# Antibody substitutions against a Streptomyces DUF4873 domain-containing protein

Target, the DUF4873 domain-containing protein: MTERFTYSGSATIGGVQLPNVRLQENAPDGGLRSWEGSARFSASDTPEGFPGDLEGPQSVLIELPDGRTGQVLVTSIGFNGAHWSVGLLGTGPAPK

Starting Fv, numbered sequentially along each chain: VH: EVTLKESGPALVKPTQTLTLTCTFSGFSLSTTSYLIGWIRQPPGKALEWLANILWDDDKHYNPSLKNRLTISKDTSKNQVVLTMTNMDPVDTATYYCARGDDDNEFVWGQGTMVTVSS VL: DIQMTQSPSSLSASVGDRVTITCLASEDIKKVVAWYQQKPGKAPKLLIYAAKLLQSGVPSRFSGSGSGTDYTLTISSLQPEDFATYYCQQSPSSSSTFGGGTKVEIK

Modelled complex:
């Protein structure tokens, strides 16, 4: 029995530090292990350099504050008028 | 397809309270991640933001008007309501509601003209 | 309380011209800027969000740029359907402000 990877906090994604990142690993039994995540933050917390060229077809490096790293695709960048929403899809091993 | 329709009185007398309703089609207020806003435009003048309400009932008001405005939602009727007290002829404008959500869809109603006069 | 000073208030241009419209914010608004197009009798239409991201369905002749307090909307080659009034909007989470508008007229 393996514990599922999860993370909540800041992370550097493609060189841009995002607040309030949440990462989780999916479905360890009966299927392929995958991981995904999101970032949600208010307009007033918009990081320097965001959104840059983050959304696109290329995987980018994700770095956690404790030095763990992985690769993610930024699948979406949305703005509802007050908050940003960023979609993340893991493209390699989870940053364990 | 999401559509929004503003409704309310076309004519209001000075000092009265204006109540405007935004009714949604193709979209439910029981969902998450949306923002509903009210914006007005006096004839021939610029747009002016009035208020927002988010799915979690967080609310924001234009600071110069905050003592006159109340925004609320009625999920059972799929409506957002704006009230504005102590109306004055300078408040004559077209009033719009608008919705933003996580897919960057910003949908506006067609607007409703409100005239404030004696 | 953030002010948005939009300039010019109007301009005359010909089809094919490059048009630039500027918004100056009273403080750093961190690229949380939208640009709208409005035609007479119609609701505004979103063109650009996040200072430079193009809304779906908007022609690529529209572009946005800027950072800090200074933001620009550019129409690279003006088309007949682009004669309209344009507004910038800053939208931090607790308040929002529109610029005064720029009317783009046919010369």
């Amino acid at each position: 029995m393996t514990e599922r990877f999860t993370y909540s906090g800041s992370a550097t994604i493609g060189g841009v530090q995002l607040p309030n990142v949440r990462l989780q690993e999916n479905a360890p039994d009966g299927g392929l292990r995958s991981w995904e995540g999101s970032a949600r933050f208010s307009a007033s917390d918009t990081p320097e350099g965001f959104p840059g060229d983050l959304e696109g077809p290329q995987s980018v490096l994700i770095e956690l504050p404790d030095g763990r790293t992985g690769q993610v695709l930024v699948t979406s960048i949305g703005f509802n008028g007050a908050h940003w929403s960023v979609g993340l899809l893991g493209t390699g091993p989870a940053p364990k | 397809e999401v559509t929004l329709k503003e409704s309310g009185p076309a004519l209001v007398k000075p000092t009265q309270t204006l109540t405007l309703t935004c009714t949604f089609s193709g979209f439910s207020l029981s969902t998450t991640s949306y923002l509903i806003g009210w914006i007005r435009q006096p004839p021939g003048k610029a747009l002016e933001w009035l208020a927002n309400i988010l799915w979690d009932d967080d609310k924001h008001y234009n600071p110069s008007l905050k003592n006159r405005l109340t925004i609320s939602k009625d999920t059972s009727k799929n409506q957002v309501v704006l009230t504005m007290t102590n109306m004055d002829p300078v408040d004559t404008a077209t009033y719009y509601c608008a919705r933003g959500d996580d897919d960057n869809e910003f949908v506006w109603g067609q607007g409703t003209m409100v005239t404030v006069s004696s | 309380d953030i002010q948005m000073t939009q300039s010019p208030s109007s301009l005359s241009a010909s089809v094919g011209d490059r048009v630039t419209i500027t918004c100056l914010a009273s403080e750093d608004i961190k690229k949380v800027v939208a640009w709208y197009q409005q035609k007479p009798g119609k609701a505004p239409k979103l063109l650009i969000y996040a200072a430079k991201l193009l809304q779906s369905g908007v022609p690529s002749r529209f572009s946005g740029s800027g950072s800090g307090t200074d933001y620009t909307l550019t129409i690279s080659s003006l088309q007949p359907e682009d004669f309209a009034t344009y507004y910038c909007q800053q939208s931090p989470s607790s308040s929002s402000t529109f610029g005064g508008g720029t009317k783009v007229e046919i010369k």

All structures and outcomes here were computed predictions, untested by experiment.

## VH S33G and VL S96W

The backbone of VH S33 hydrogen-bonded to target N80, while VL S96 had no stable contact. Predicted binding was stronger, and this mutant became the current lead.

VH G33 kept the bond, and VL W96 packed against target G81 and bonded to its backbone, although VL L53 loosened from target P51. The tryptophan plausibly helped, but neither substitution was tested alone.

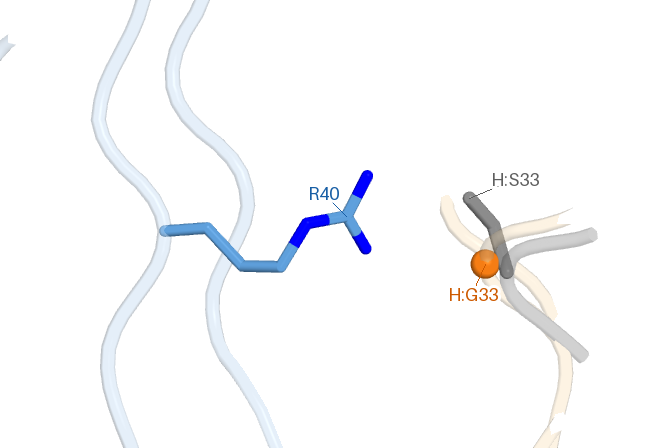
VH S33G near target R40, with the old side chain gray, the new orange and the target blue. These views use one predicted model apiece and draw its polar contacts as dashes; some don't hold up in repeat predictions, and the text doesn't count them.

## VH N104I

VH N104 hydrogen-bonded to the backbone of target I77 and F79 and rested against G78. Replacing it was predicted to be deleterious. Isoleucine touched target I77 and G78, but its hydrocarbon side chain cannot hydrogen-bond, which this strand probably required.

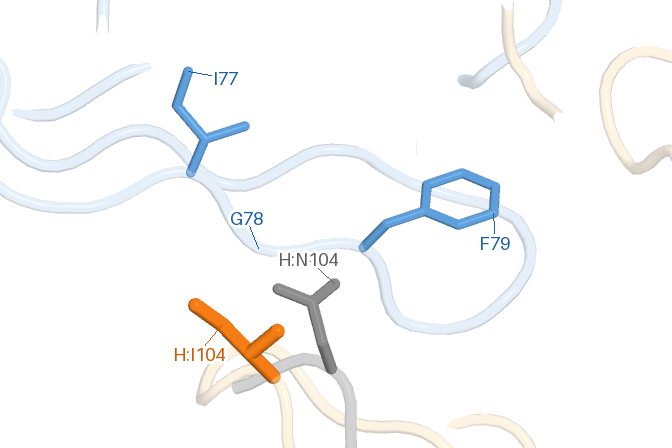
VH N104I with target I77, G78 and F79.

## VH G100A and VH D102F

VH G100 grazed target N80; VH D102 formed a salt bridge with target R40 and a hydrogen bond with S85. Together, the substitutions were predicted to be neutral and were not kept.

Alanine met target N80, phenylalanine spread across target R40, F79, N80, H83, W84 and S85, and VH L54 lost target H83. Broader packing may have offset the missing polar bonds.

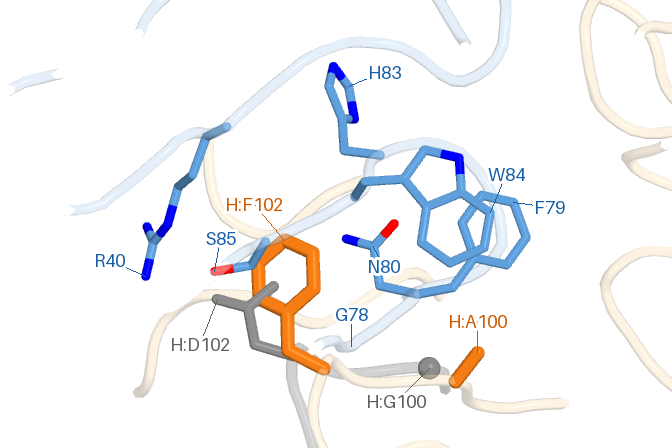
VH D102F and G100A with target R40, F79, N80, W84 and S85.

## VH W55D

VH W55 lay against target R40. The mutant came out level with the current lead in the prediction and was set aside.

Aspartate made no lasting contact. VH G33 lost its bond to target N80 and VH L54 left target H83, but new bonds, from VH D102 to target N80 and VL K52 to target G52, perhaps compensated.

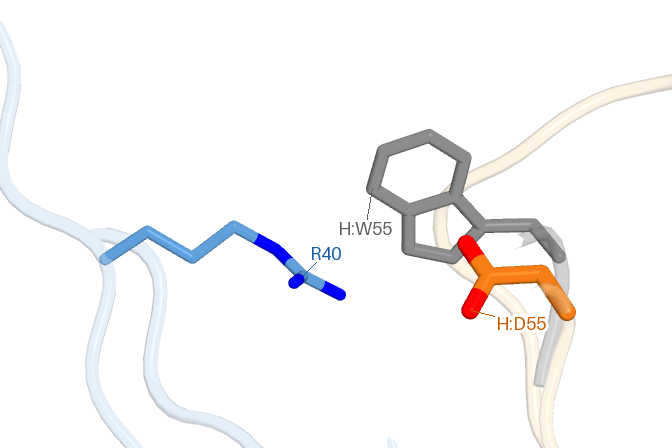
VH W55D beside target R40.

## VH D102Q

This time VH D102, the partner of target R40 and S85, changed alone. Predicted binding was weaker. Glutamine only packed against target S85, apparently giving up the salt bridge and hydrogen bond without phenylalanine's broad contact in return.

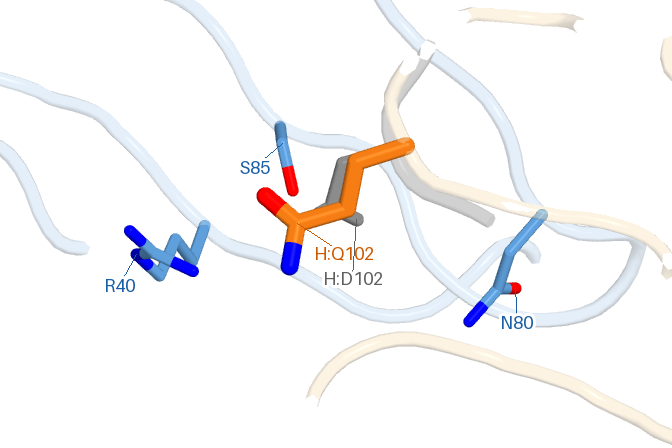
VH D102Q with target R40, N80 and S85.

## VH G100N and VL S91Y

VH G100 skimmed target N80, and VL S91 sat against target F79. The mutant fell far behind in the prediction and could not be placed reliably on the target. Both substitutions added bulk, so crowding at either site was a possible cause.

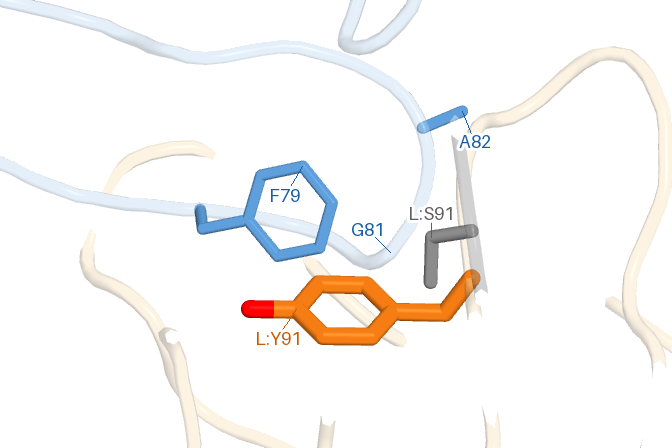
VL S91Y, overlaid on the current lead's pose, with target F79, G81 and A82.

## VH L35S and VH D101G

VH L35 covered target N80, G81 and A82, whereas VH D101 hardly reached target F79 and N80. The pair was predicted to be strongly deleterious, leaving no trustworthy model of the complex. Serine may have removed useful packing, or glycine may have loosened CDR-H3.

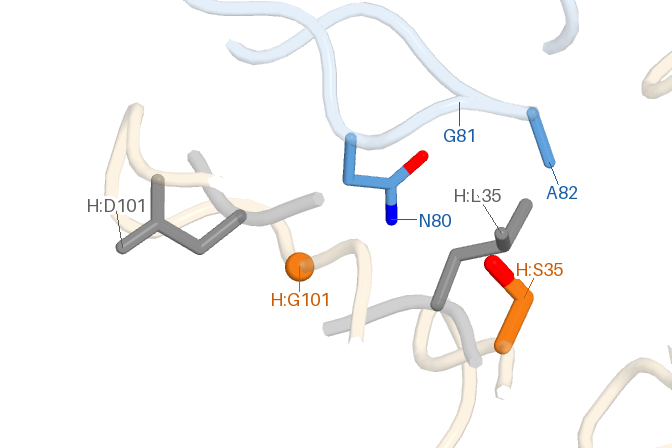
VH L35S and D101G with target N80, G81 and A82.

## VH G33A and VH N104D

VH G33 bonded through its backbone to target N80, and VH N104 to the backbone of target I77 and F79. This mutant was expected to be a much weaker binder.

Its placement was too uncertain to read contacts. Unlike asparagine, a charged aspartate side chain cannot donate a hydrogen bond to a carbonyl, which offered one explanation, though the alanine could also have contributed.

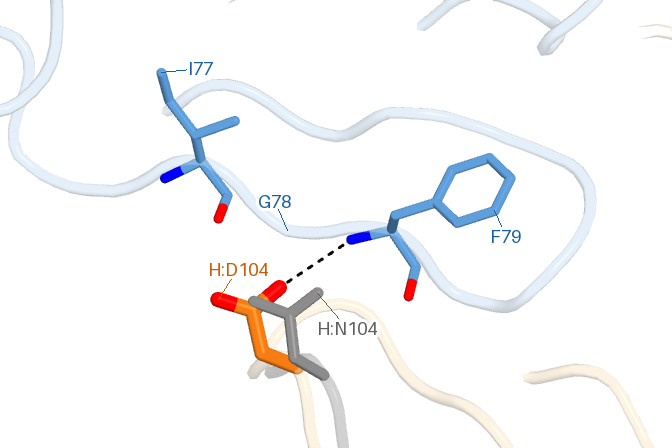
VH N104D with target I77, G78 and F79.

## VH D102S

Serine replaced the VH aspartate that paired with target R40 and S85. The mutant came out behind in the prediction. VH S102 only brushed target G78 and S85, again suggesting that losing the charge was costly without added packing.

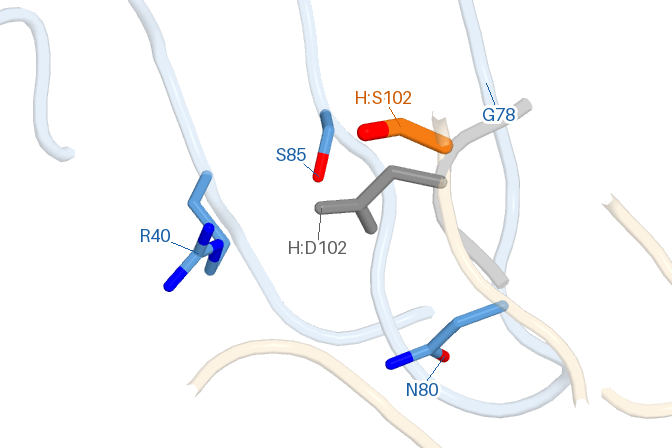
VH D102S with target R40, G78, N80 and S85.

## VL L53Y

VL L53, in CDR-L2, made only glancing contact with target P51. The substitution was predicted to be beneficial and joined the current lead.

Tyrosine packed against target P51 and bonded to the backbone of G52. Elsewhere, VL V32 gained target A43, and VH D102 lost its bond to target S85. Aromatic rings stack well on proline, a likely source of the gain.

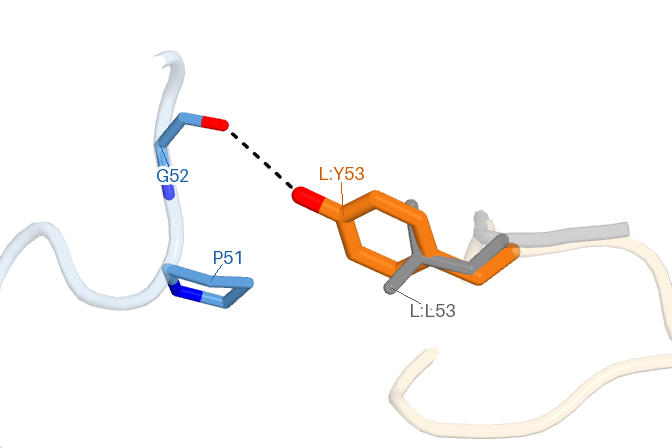
VL L53Y with target P51 and G52.

## VL Y53F and VL P92V

VL Y53 engaged target P51 and G52, while VL P92 scarcely met target A43 and S44. The mutant came out ahead in the prediction, and both substitutions were carried forward.

Phenylalanine retained target P51 without the G52 bond, suggesting that the hydroxyl was dispensable. VL V92 formed a backbone-to-backbone hydrogen bond with target S44, perhaps because removing proline freed the main chain. Their separate contributions remained unresolved.

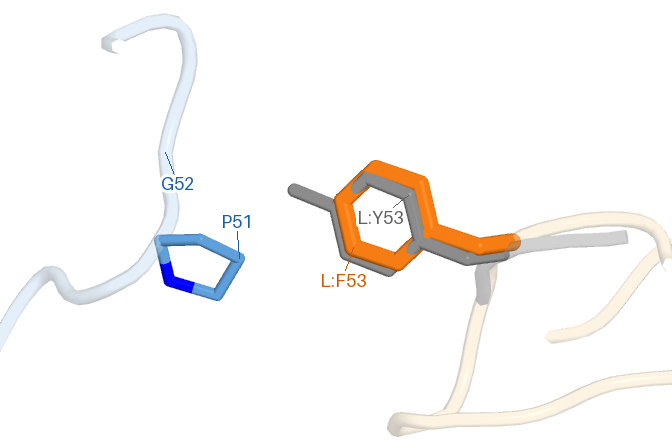
VL Y53F with target P51 and G52.

## VH L35Q

VH L35 lay across the target's N80–A82 loop. With glutamine, predicted binding was far weaker.

VH Q35 bonded to the backbone of target N80 but left G81. Although VH F106 gained packing, VL S91 lost target F79 and VL W96 lost its bond to target G81. A polar residue here seemed to disturb the fit of both chains.

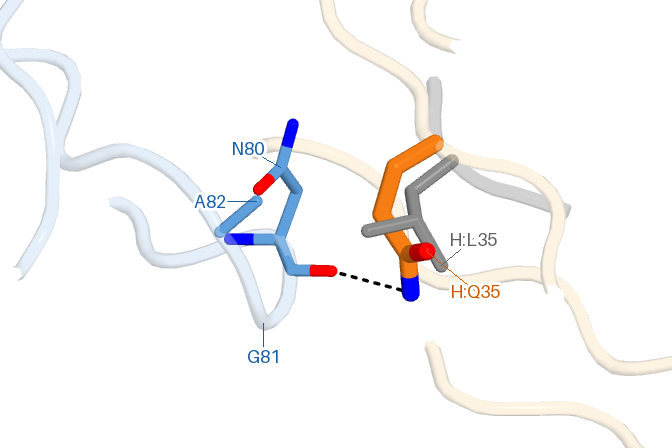
VH L35Q with target N80, G81 and A82.

## VH F106L and VL V92T

VH F106 lightly touched target N80, and VL V92 shared a backbone bond with target S44. The combination was predicted to be highly deleterious.

Threonine kept that bond, leucine had no stable contact, VH W55 lost target H83, and VH D102 regained its bond to target S85. These modest shifts did not explain so large a drop.

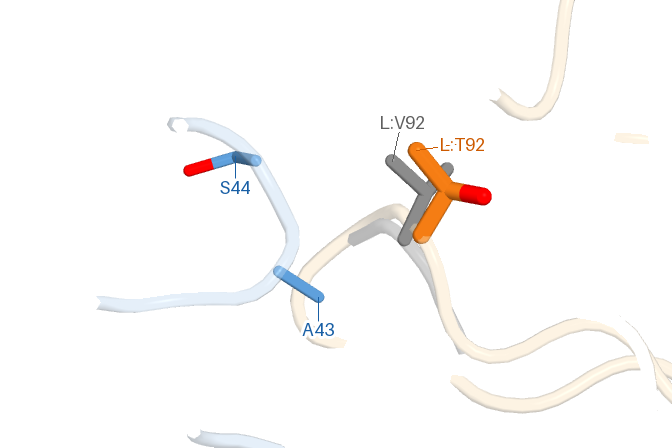
VL V92T with target A43 and S44.

## VL W96Y

VL W96 both packed against target G81 and bonded to its backbone. The tyrosine mutant was expected to be a weaker binder. Packing survived, and VH F106 settled against target N80, but the bond disappeared. The indole NH was probably better positioned than a tyrosine hydroxyl.

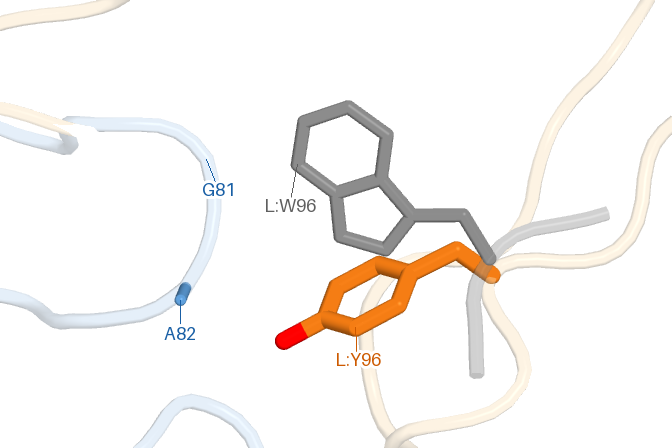
VL W96Y with target G81 and A82.

## VH Y34F and VL A50E

VH Y34 grazed target N80, and VL A50 rested against target W84. Predicted binding was much weaker, with no dependable binding geometry. A larger, charged residue beside target W84 seemed the likelier cause, although it was not tested alone.

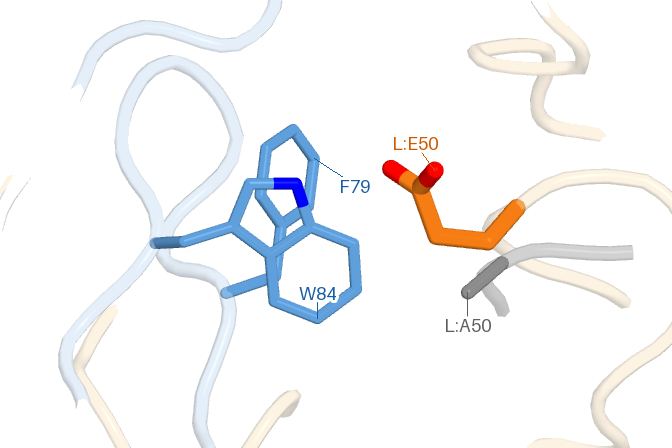
VL A50E with target F79 and W84.

## VH L54Y

VH L54 contacted target A82 and H83. Its replacement came out far behind in the prediction.

Tyrosine kept those partners, but VL K30 lost target T46, and VL V92 and W96 lost their bonds to target S44 and G81. Despite new bonds elsewhere, the larger ring may have shifted VL out of its favored position.

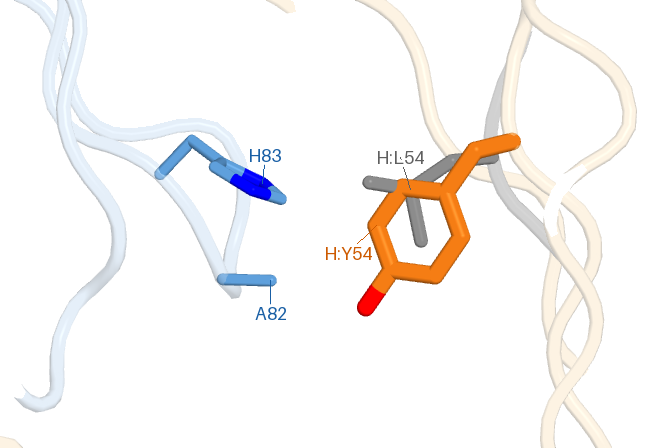
VH L54Y with target A82 and H83.

## VH W55D and VL S91V

VH W55 now leaned on target R40 and H83, and VL S91 on target F79. The pair was predicted to be deleterious.

Aspartate lost contact while valine retained target F79. VH D102 gained hydrogen bonds, but neighboring packing on target N80, H83 and A43 was lost. VH W55D had been neutral earlier, pointing tentatively to valine's bulk, though the current lead had since changed.

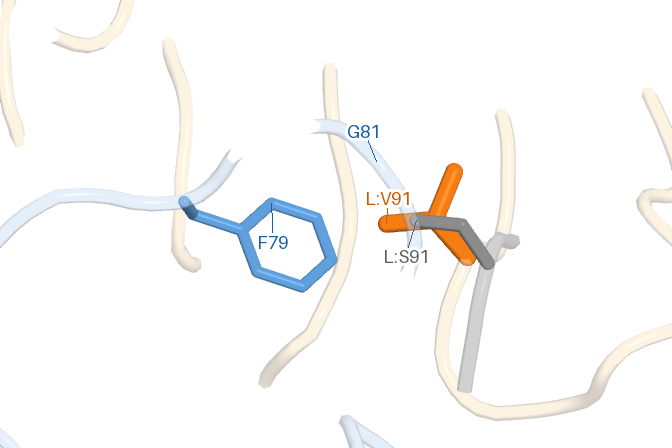
VL S91V with target F79 and G81.

## VH Y34F and VH F106R

Both VH residues only skimmed target N80. Predicted binding was essentially unchanged, so the current lead stayed.

VH F34 remained peripheral, while VH R106 packed against target N80 and bonded to the backbone of F79 without evident benefit. Tolerance of VH Y34F here further implicated VL A50E in their earlier pairing.

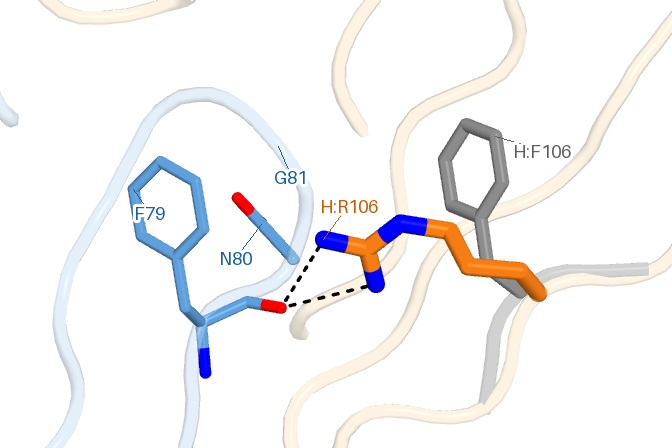
VH F106R with target F79, N80 and G81.

## VH S33G with VL L53F, P92V and S96W

The best design carried these substitutions. Its interface was confidently modelled, and it was expected to be a far stronger binder than the starting Fv.

Final sequences: VH: EVTLKESGPALVKPTQTLTLTCTFSGFSLSTTGYLIGWIRQPPGKALEWLANILWDDDKHYNPSLKNRLTISKDTSKNQVVLTMTNMDPVDTATYYCARGDDDNEFVWGQGTMVTVSS VL: DIQMTQSPSSLSASVGDRVTITCLASEDIKKVVAWYQQKPGKAPKLLIYAAKFLQSGVPSRFSGSGSGTDYTLTISSLQPEDFATYYCQQSVSSSWTFGGGTKVEIK

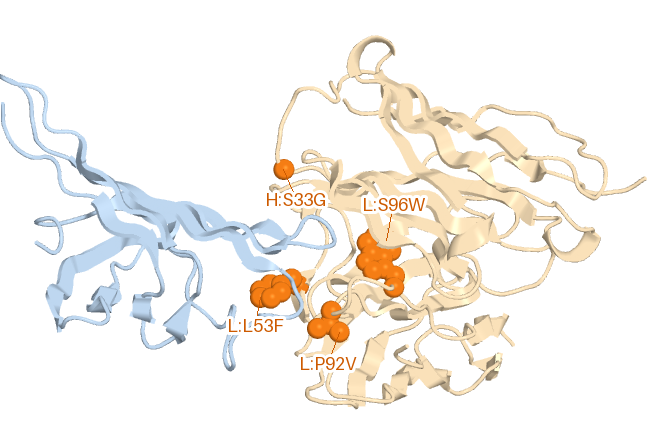
The final complex, with the target pale blue, the binder pale orange and side chains differing from the start as orange spheres.

## What the target wanted from a binder

The predictions favored a close fit around target I77–A82, with hydrogen bonds to its backbone. That meant an amide at VH 104, tryptophan at VL 96 and nonpolar leucines at VH 35 and 54. Near target R40, aspartate suited VH 102, although phenylalanine matched it when paired with VH G100A. The favored designs also placed an aromatic ring at VL 53 against target P51, and the best had valine at VL 92 beside target S44.

The predictions argued against polar residues at VH 35, tyrosine at VH 54 and uncharged polar residues at VH 102. Less directly, paired substitutions suggested keeping VL 50 and 91 small against target W84 and F79.